Biochemist: The target is DNA-binding protein HU from Teredinibacter turnerae, and the binder is an 87-residue minibinder.

The target sequence is MRKTDLVKQLCTLGELNRVQADDVVEAIVEQVTNALARGERVQLPGLGSFSVRHRNAHTGINPQTGEALRIAAKNQIFFKAGKRLRDPFQHKE

The starting binder is MSRKERLADIVAAFLEKLFDRLMRLVPDPLEGVEQALKAHRDFHASAMLWLRMKGISREIIEAFDEGFTRIARKLEREKEEIRRERQ

Computed backbone of the complex, before any changes:
């Protein structure tokens, strides 16, 4: 998914009636979230990316006691800004 | 209703639906909303910088900023509600 497509699509929706705009928004959100649920990264070129990192449950070791330590499965949500946007010398305040 | 207000409504609707679904991918509701807030903040900052770099009109930038700000406040309220119920 391209960043220019998303922003432009949202701006264009402002010229539609509310029902039509809602339908398009729902379709975009569904497409993005379904990809993320499958473990895929959603790239917005130049802007950044959304991703979900899944970590399976596993057993670790408490280094002080040597006892087994259970670590639960987790999902983590990330948005990572595009490289050009993260460079502080690109931004003028 | 103005064009700017209509666009802000659309941006907010998009963000609300997106982050509501993202939070549900995280089983712990408190952890989910905390991660959503961080991701939303980073997305908000990136979107504003990108719009400025592209020379987008001030009216459109303000509409996007309004939409993002509304959802940030909604997510913060949701986090506080969860904390009160658990703490």

Where do they meet?

Structural biologist: On a largely hydrophobic surface formed by target helices and strands. Every structure and outcome here is computed, and none is measured. Each variant is compared with the template, meaning the best design so far.

Biochemist: Binder Ala39, in helix 2, only grazes target Ile77 and Phe79. Is the variant with tryptophan in its place worse at binding than the template?

Structural biologist: Yes, it is predicted to be worse. No reliable bound structure emerges, but I suspect the indole ring is too bulky to fit against the target strand.

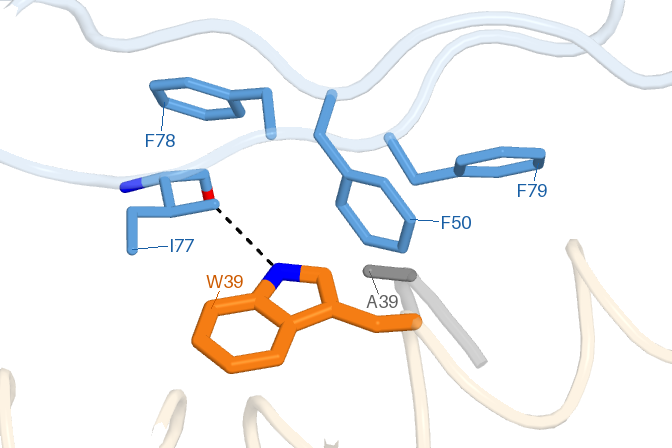
Tryptophan (orange) in place of binder Ala39 (gray), with target Phe50, Ile77, Phe78 and Phe79 in blue. The close-ups each come from a single predicted structure, whose polar contacts are dashed; the text counts only contacts that most of the models share.

Biochemist: Phe14, in binder helix 1, rests against target Leu6, Leu10, Val25 and Val29. Suppose glutamine takes its place. What happens to binding?

Structural biologist: It is expected to weaken greatly, and the binder's placement becomes uncertain. A polar amide is probably a poor substitute for an aromatic ring among those aliphatic side chains.

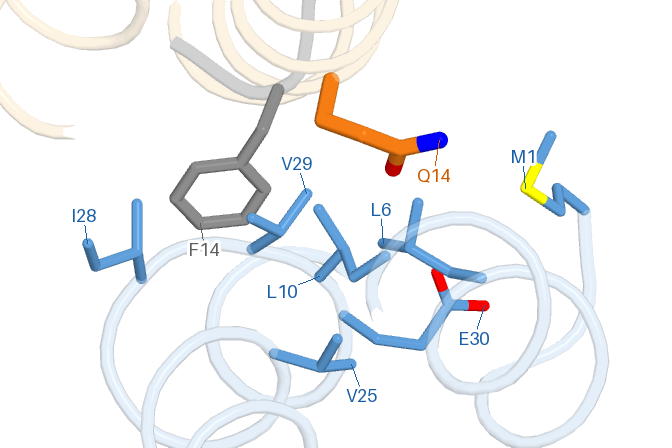
Glutamine in place of binder Phe14, with target Leu6, Leu10, Val25 and Val29.

Biochemist: Phe43, in binder helix 2, meets target Leu44, Phe50 and Phe79. Is isoleucine in its place a help, a hindrance or neither?

Structural biologist: A major hindrance, by prediction, with no dependable complex to inspect. Isoleucine is hydrophobic too, so this partly aromatic patch seems to need the ring's shape and reach.

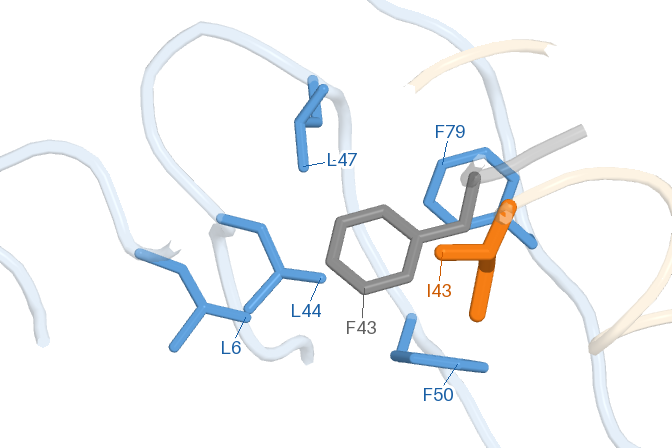
Isoleucine in place of binder Phe43, with target Leu44, Phe50 and Phe79.

Biochemist: Leu22, in binder helix 1, touches target Phe50 and Ile77. Would methionine in its place disrupt binding?

Structural biologist: No, modelled binding looks undisturbed. Methionine keeps both partners and adds target Leu36, while binder Leu25 reaches target Leu36 and Ala37. The flexible chain apparently does leucine's job, and the template keeps leucine.

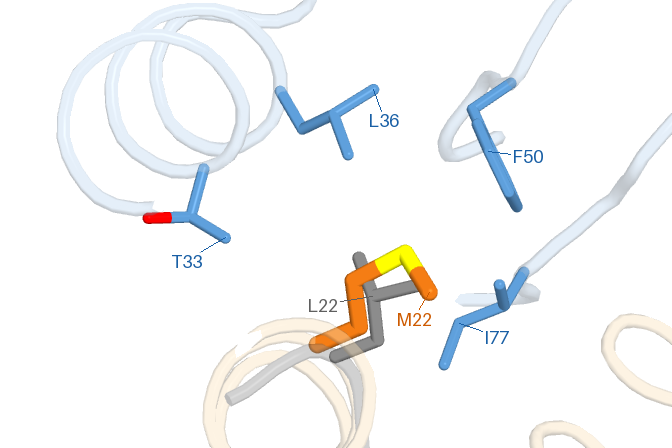
Methionine in place of binder Leu22, with target Leu36, Phe50 and Ile77.

Biochemist: Val26, in a binder loop, lies against target Asn75 and Ile77. Does tyrosine in its place enhance binding?

Structural biologist: No, it sharply reduces predicted binding. The new contacts can't be trusted, though a large ring may be hard to accommodate between this loop and the target strand.

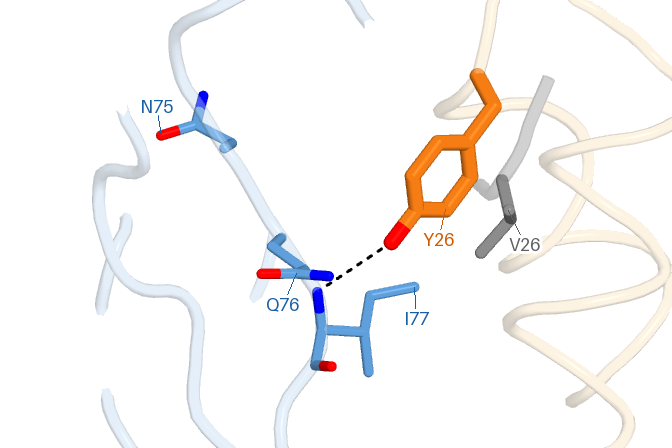
Tyrosine in place of binder Val26, with target Asn75, Gln76 and Ile77.

Biochemist: Gln35, in binder helix 2, contacts target Gln76 and Ile77 and hydrogen-bonds to the latter's backbone. Would the variant with serine in its place bind better or worse?

Structural biologist: Better, in the prediction, so Ser35 enters the template. Serine keeps those interactions. Binder Leu25 gains target Leu36 and Ala37, and binder Glu31 gains target Lys74, although binder Leu18 loses target Val29. Making the same bond with a shorter side chain may let the neighbouring residues settle closer.

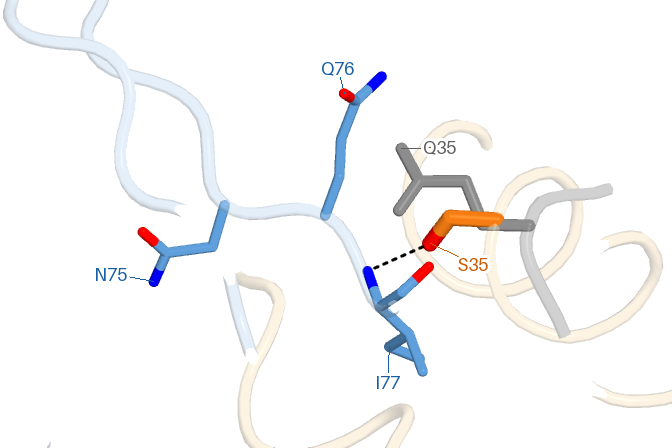
Serine in place of binder Gln35, with target Asn75, Gln76 and Ile77.

Biochemist: Lys17, in binder helix 1, forms a salt bridge with target Glu26 and touches target Val29. Is arginine in its place worse for binding?

Structural biologist: No, it is computed to be equivalent, so lysine stays. Arginine retains both partners, touches target Val25, and adds a salt bridge and backbone hydrogen bond to target Asp22. Competition from water may limit what those bonds are worth.

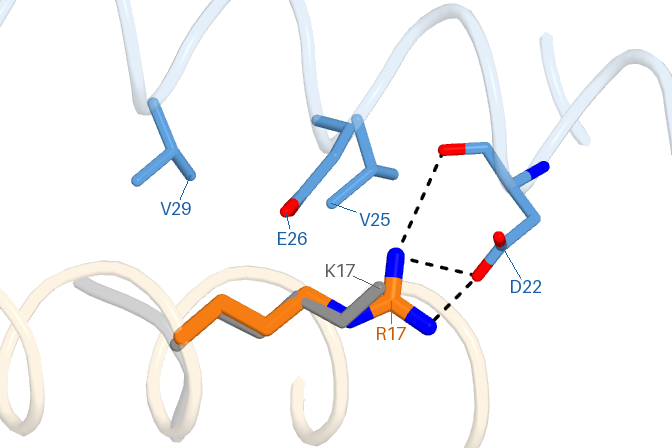
Arginine in place of binder Lys17, with target Asp22, Val25, Glu26 and Val29.

Biochemist: Suppose we have tryptophan in place of binder Val26, the loop residue beside target Asn75 and Ile77. What happens?

Structural biologist: Predicted binding weakens greatly. Tryptophan keeps both partners, adds target Gln76 and hydrogen-bonds to the backbone of target Asn75. But binder Leu22, Leu25 and Ser35 lose target Phe50, Leu36 and Gln76, respectively. Its bulk probably displaces the neighbours, which could also explain tyrosine.

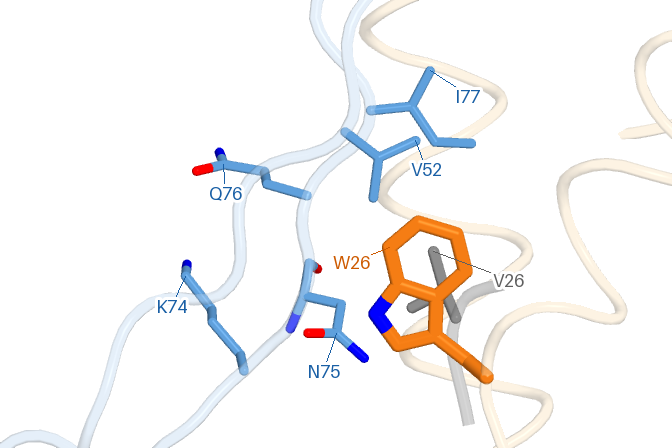
Tryptophan in place of binder Val26, with target Asn75, Gln76 and Ile77.

Biochemist: Next in that loop, binder Pro27 just brushes target Asn75. What is your verdict on aspartate in its place: help or hindrance?

Structural biologist: Neither, as modelled, so proline stays. A backbone hydrogen bond forms with target Asn75, while nearby contacts come and go. Those changes may simply cancel.

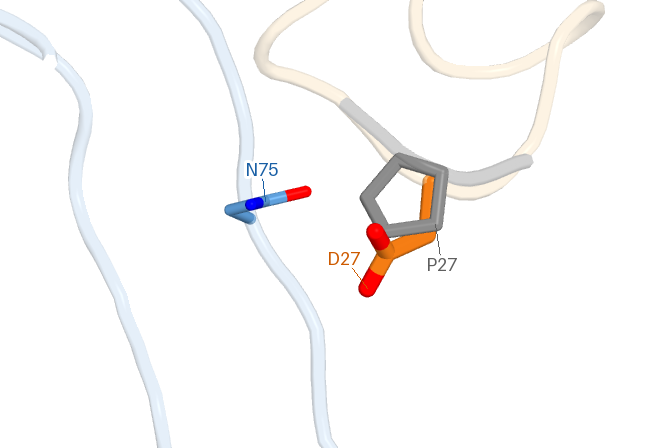
Aspartate in place of binder Pro27, with target Asn75.

Biochemist: In this template, binder Ala39 sits against target Ile77 and Phe78. Would leucine in its place disrupt binding?

Structural biologist: Yes, severe disruption is predicted, with no trustworthy arrangement of the two proteins. Together with the tryptophan variant, this suggests that helix 2 passes too close to the strand for a large side chain here.

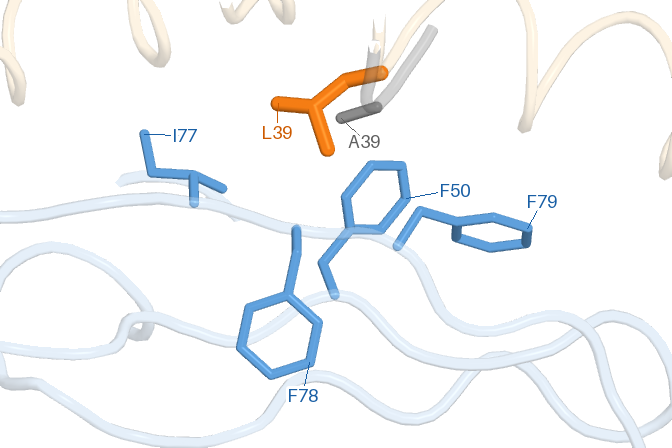
Leucine in place of binder Ala39, with target Ile77, Phe78 and Phe79.

Biochemist: Ser46, in binder helix 2, touches target Phe79 and hydrogen-bonds to the backbone of target Leu47. Does phenylalanine in its place enhance binding?

Structural biologist: No, computed binding falls steeply. The ring reaches target Phe79, Ala81, Leu85 and Arg86, but the hydrogen bond disappears, as do those from binder Arg6 and Leu25 to target Leu16 and Asn75. Such distant losses suggest that the ring shifts the whole binder.

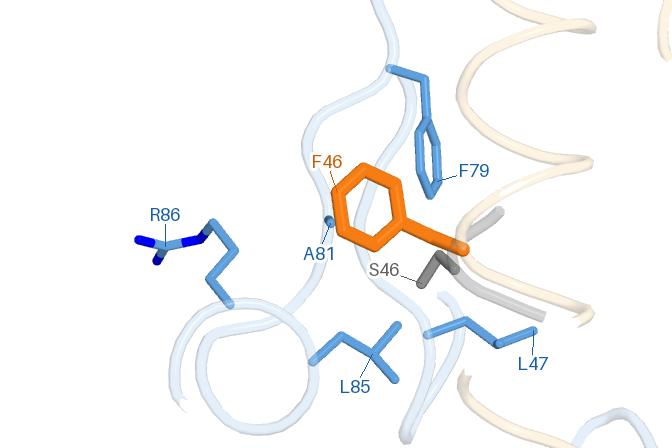
Phenylalanine in place of binder Ser46, with target Leu47, Phe79, Ala81, Leu85 and Arg86.

Biochemist: Ile56, in the loop after binder helix 2, has no consistent target partner. Would the variant with tyrosine in its place bind better or worse than the template?

Structural biologist: Far better, by prediction, so Tyr56 joins Ser35 in the template. Tyrosine lies against target Val7. Binder Trp50 gains a hydrogen bond to target Asp5, and binder Ile10 and Lys17 reach target Ala21 and Val25, though binder Arg6 loses its bond to target Leu16. The longer side chain probably covers hydrophobic surface that isoleucine cannot reach.

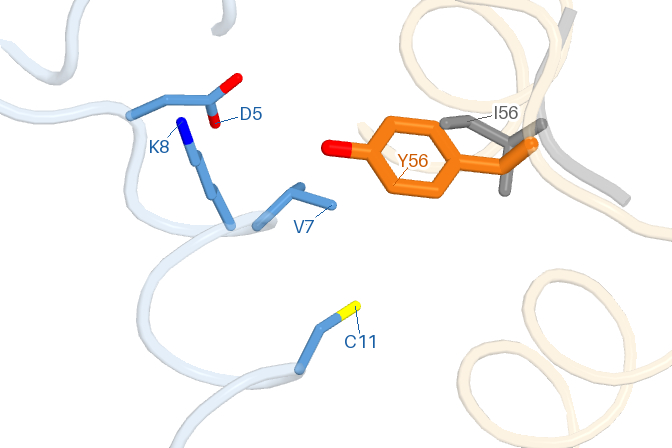
Tyrosine in place of binder Ile56, with target Asp5, Val7, Lys8 and Cys11.

Biochemist: Binder Phe43 still meets target Leu44, Phe50 and Phe79. Is the variant with tryptophan in its place worse than the new template?

Structural biologist: Yes, it is predicted to be far worse. Tryptophan adds target Leu6, but binder Leu18 and Asp42 lose target Phe50 and Phe79, and binder Ser46 loses its hydrogen bond. The larger ring seems to pry its surroundings apart.

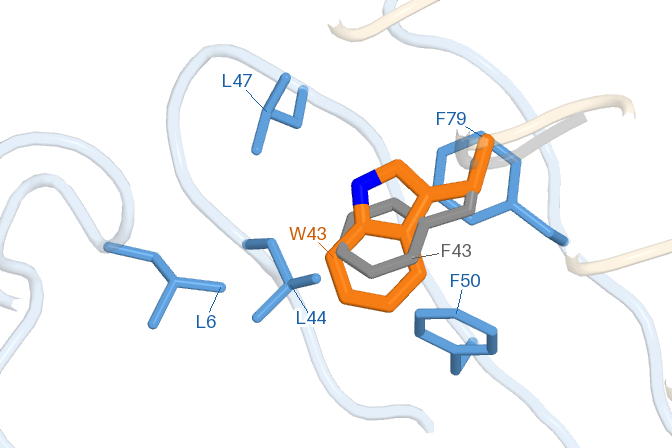
Tryptophan in place of binder Phe43, with target Leu6, Leu44, Phe50 and Phe79.

Biochemist: And suppose we have serine in place of binder Phe43, facing that same patch?

Structural biologist: Binding is expected to weaken greatly. Of those target partners, serine keeps only Phe79, probably leaving a cavity. With isoleucine and tryptophan also faring badly, phenylalanine appears closely matched to the space.

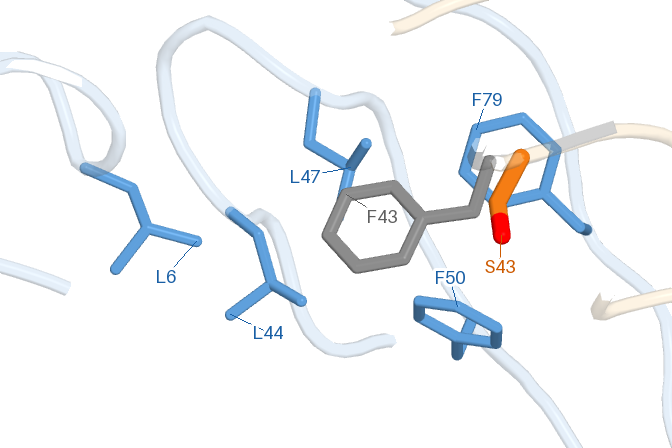
Serine in place of binder Phe43, with target Leu44, Phe50 and Phe79.

Biochemist: What about alanine in place of binder Ser46, which bonds to target Leu47 and touches target Phe79: help, hindrance or neither?

Structural biologist: Neither, in the prediction, so serine stays. Alanine keeps the contact with target Phe79 but lacks the hydrogen bond. That bond therefore looks dispensable, and bulk is the likelier problem with phenylalanine here.

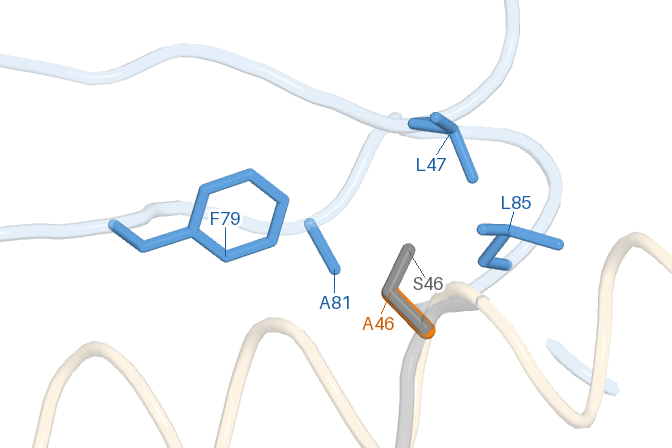
Alanine in place of binder Ser46, with target Leu47 and Phe79.

Biochemist: Leu18, in binder helix 1, now nestles against target Val32 and Phe50. Would isoleucine in its place disrupt binding?

Structural biologist: Yes, modelled binding is badly disrupted. Isoleucine trades both partners for target Val29. It has leucine's volume but branches nearer the backbone, so shape probably matters here.

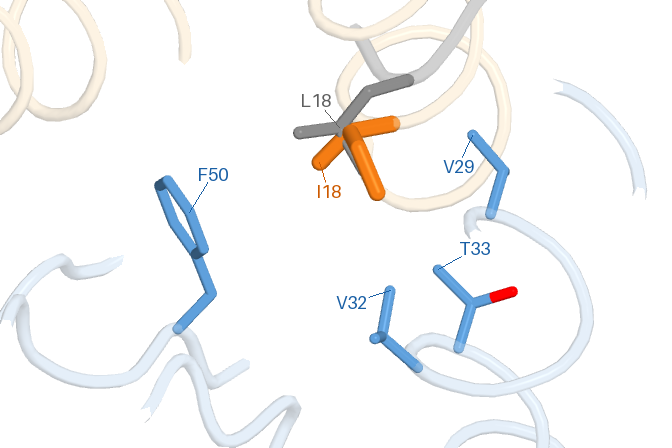
Isoleucine in place of binder Leu18, with target Val29, Val32 and Phe50.

Biochemist: Arg6, early in binder helix 1, hydrogen-bonds to the backbone of target Gly14. Does lysine in its place enhance binding?

Structural biologist: No, predicted binding is essentially unaltered, and arginine stays. Lysine hardly reaches that glycine, which suggests this peripheral bond contributes little.

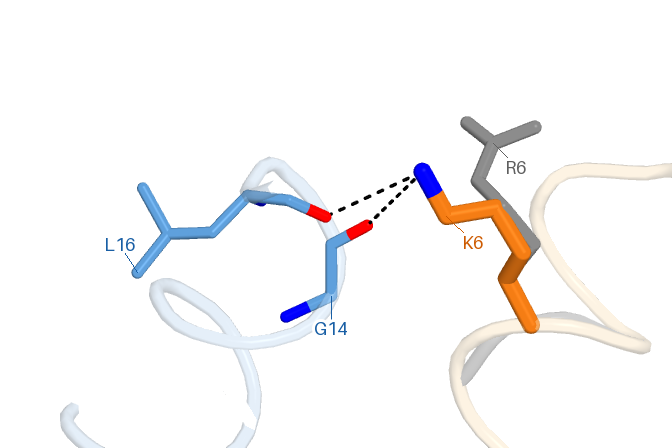
Lysine in place of binder Arg6, with target Gly14 and Leu16.

Biochemist: Binder Leu18 sits beside target Val32 and Phe50. Would the variant with phenylalanine in its place bind the target better or worse than the template?

Structural biologist: Much worse, as computed. The ring keeps both partners and adds target Thr33 and Leu36, while binder Trp50 loses its bond to target Asp5. The contacts don't fully explain so large a drop, though leucine's particular shape may again matter.

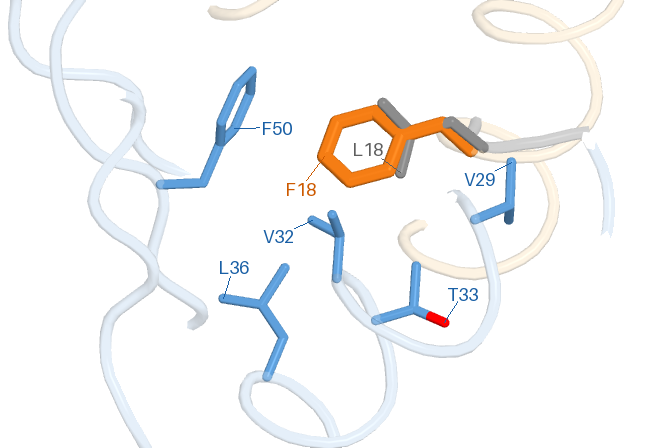
Phenylalanine in place of binder Leu18, with target Val32, Thr33, Leu36 and Phe50.

Biochemist: Asp9, in binder helix 1, scarcely contacts target Arg18. Is glutamate in its place worse for binding?

Structural biologist: No, it is predicted to be equivalent, so aspartate stays. The longer side chain forms a salt bridge with target Arg18, but binder Arg6 also comes near that positive charge. Repulsion may offset the gain.

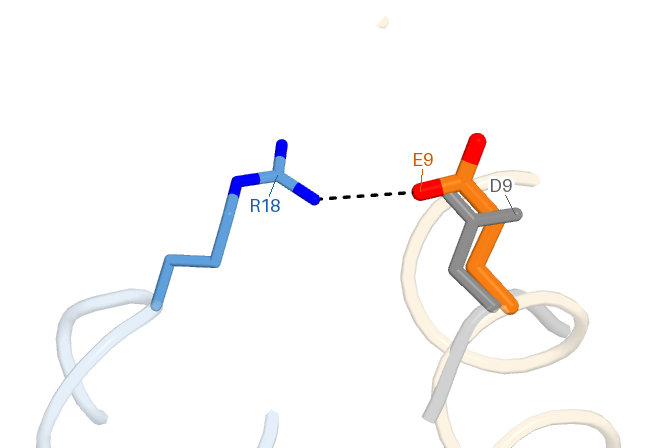
Glutamate in place of binder Asp9, with target Arg18.

Biochemist: Which design comes out best overall?

Structural biologist: The one with serine in place of Gln35 and tyrosine in place of Ile56. It is predicted to bind far better than the starting binder, and its interface is modelled with confidence.

Its sequence is MSRKERLADIVAAFLEKLFDRLMRLVPDPLEGVESALKAHRDFHASAMLWLRMKGYSREIIEAFDEGFTRIARKLEREKEEIRRERQ

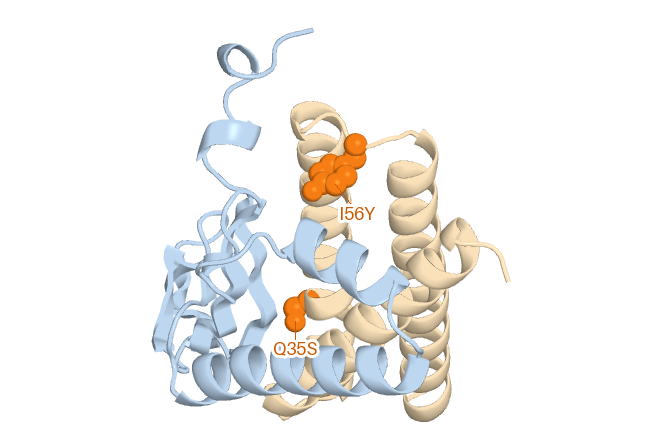
The final complex, with the target pale blue, the binder pale orange, and binder Ser35 and Tyr56 as orange spheres.

Biochemist: So what does this target want from a binder?

Structural biologist: The predictions favor a closely fitted hydrophobic core: binder Phe14 against the target helices, binder Leu18 against target Val32 and Phe50, and binder Phe43 among target Leu44, Phe50 and Phe79. Facing the target strands, they favor compact binder residues: valine at 26, serine at 35, alanine at 39, and serine or alanine at 46. At binder position 56, they favor a tyrosine that reaches target Val7.

Binder position 22 accepts leucine or methionine, and the edits at 6, 9, 17 and 27 make little predicted difference, even with extra polar bonds. The predictions argue against reshaping the core residues or adding bulk at binder positions 26, 39 and 46. A larger side chain can gain contacts of its own while the rest of the interface loses out.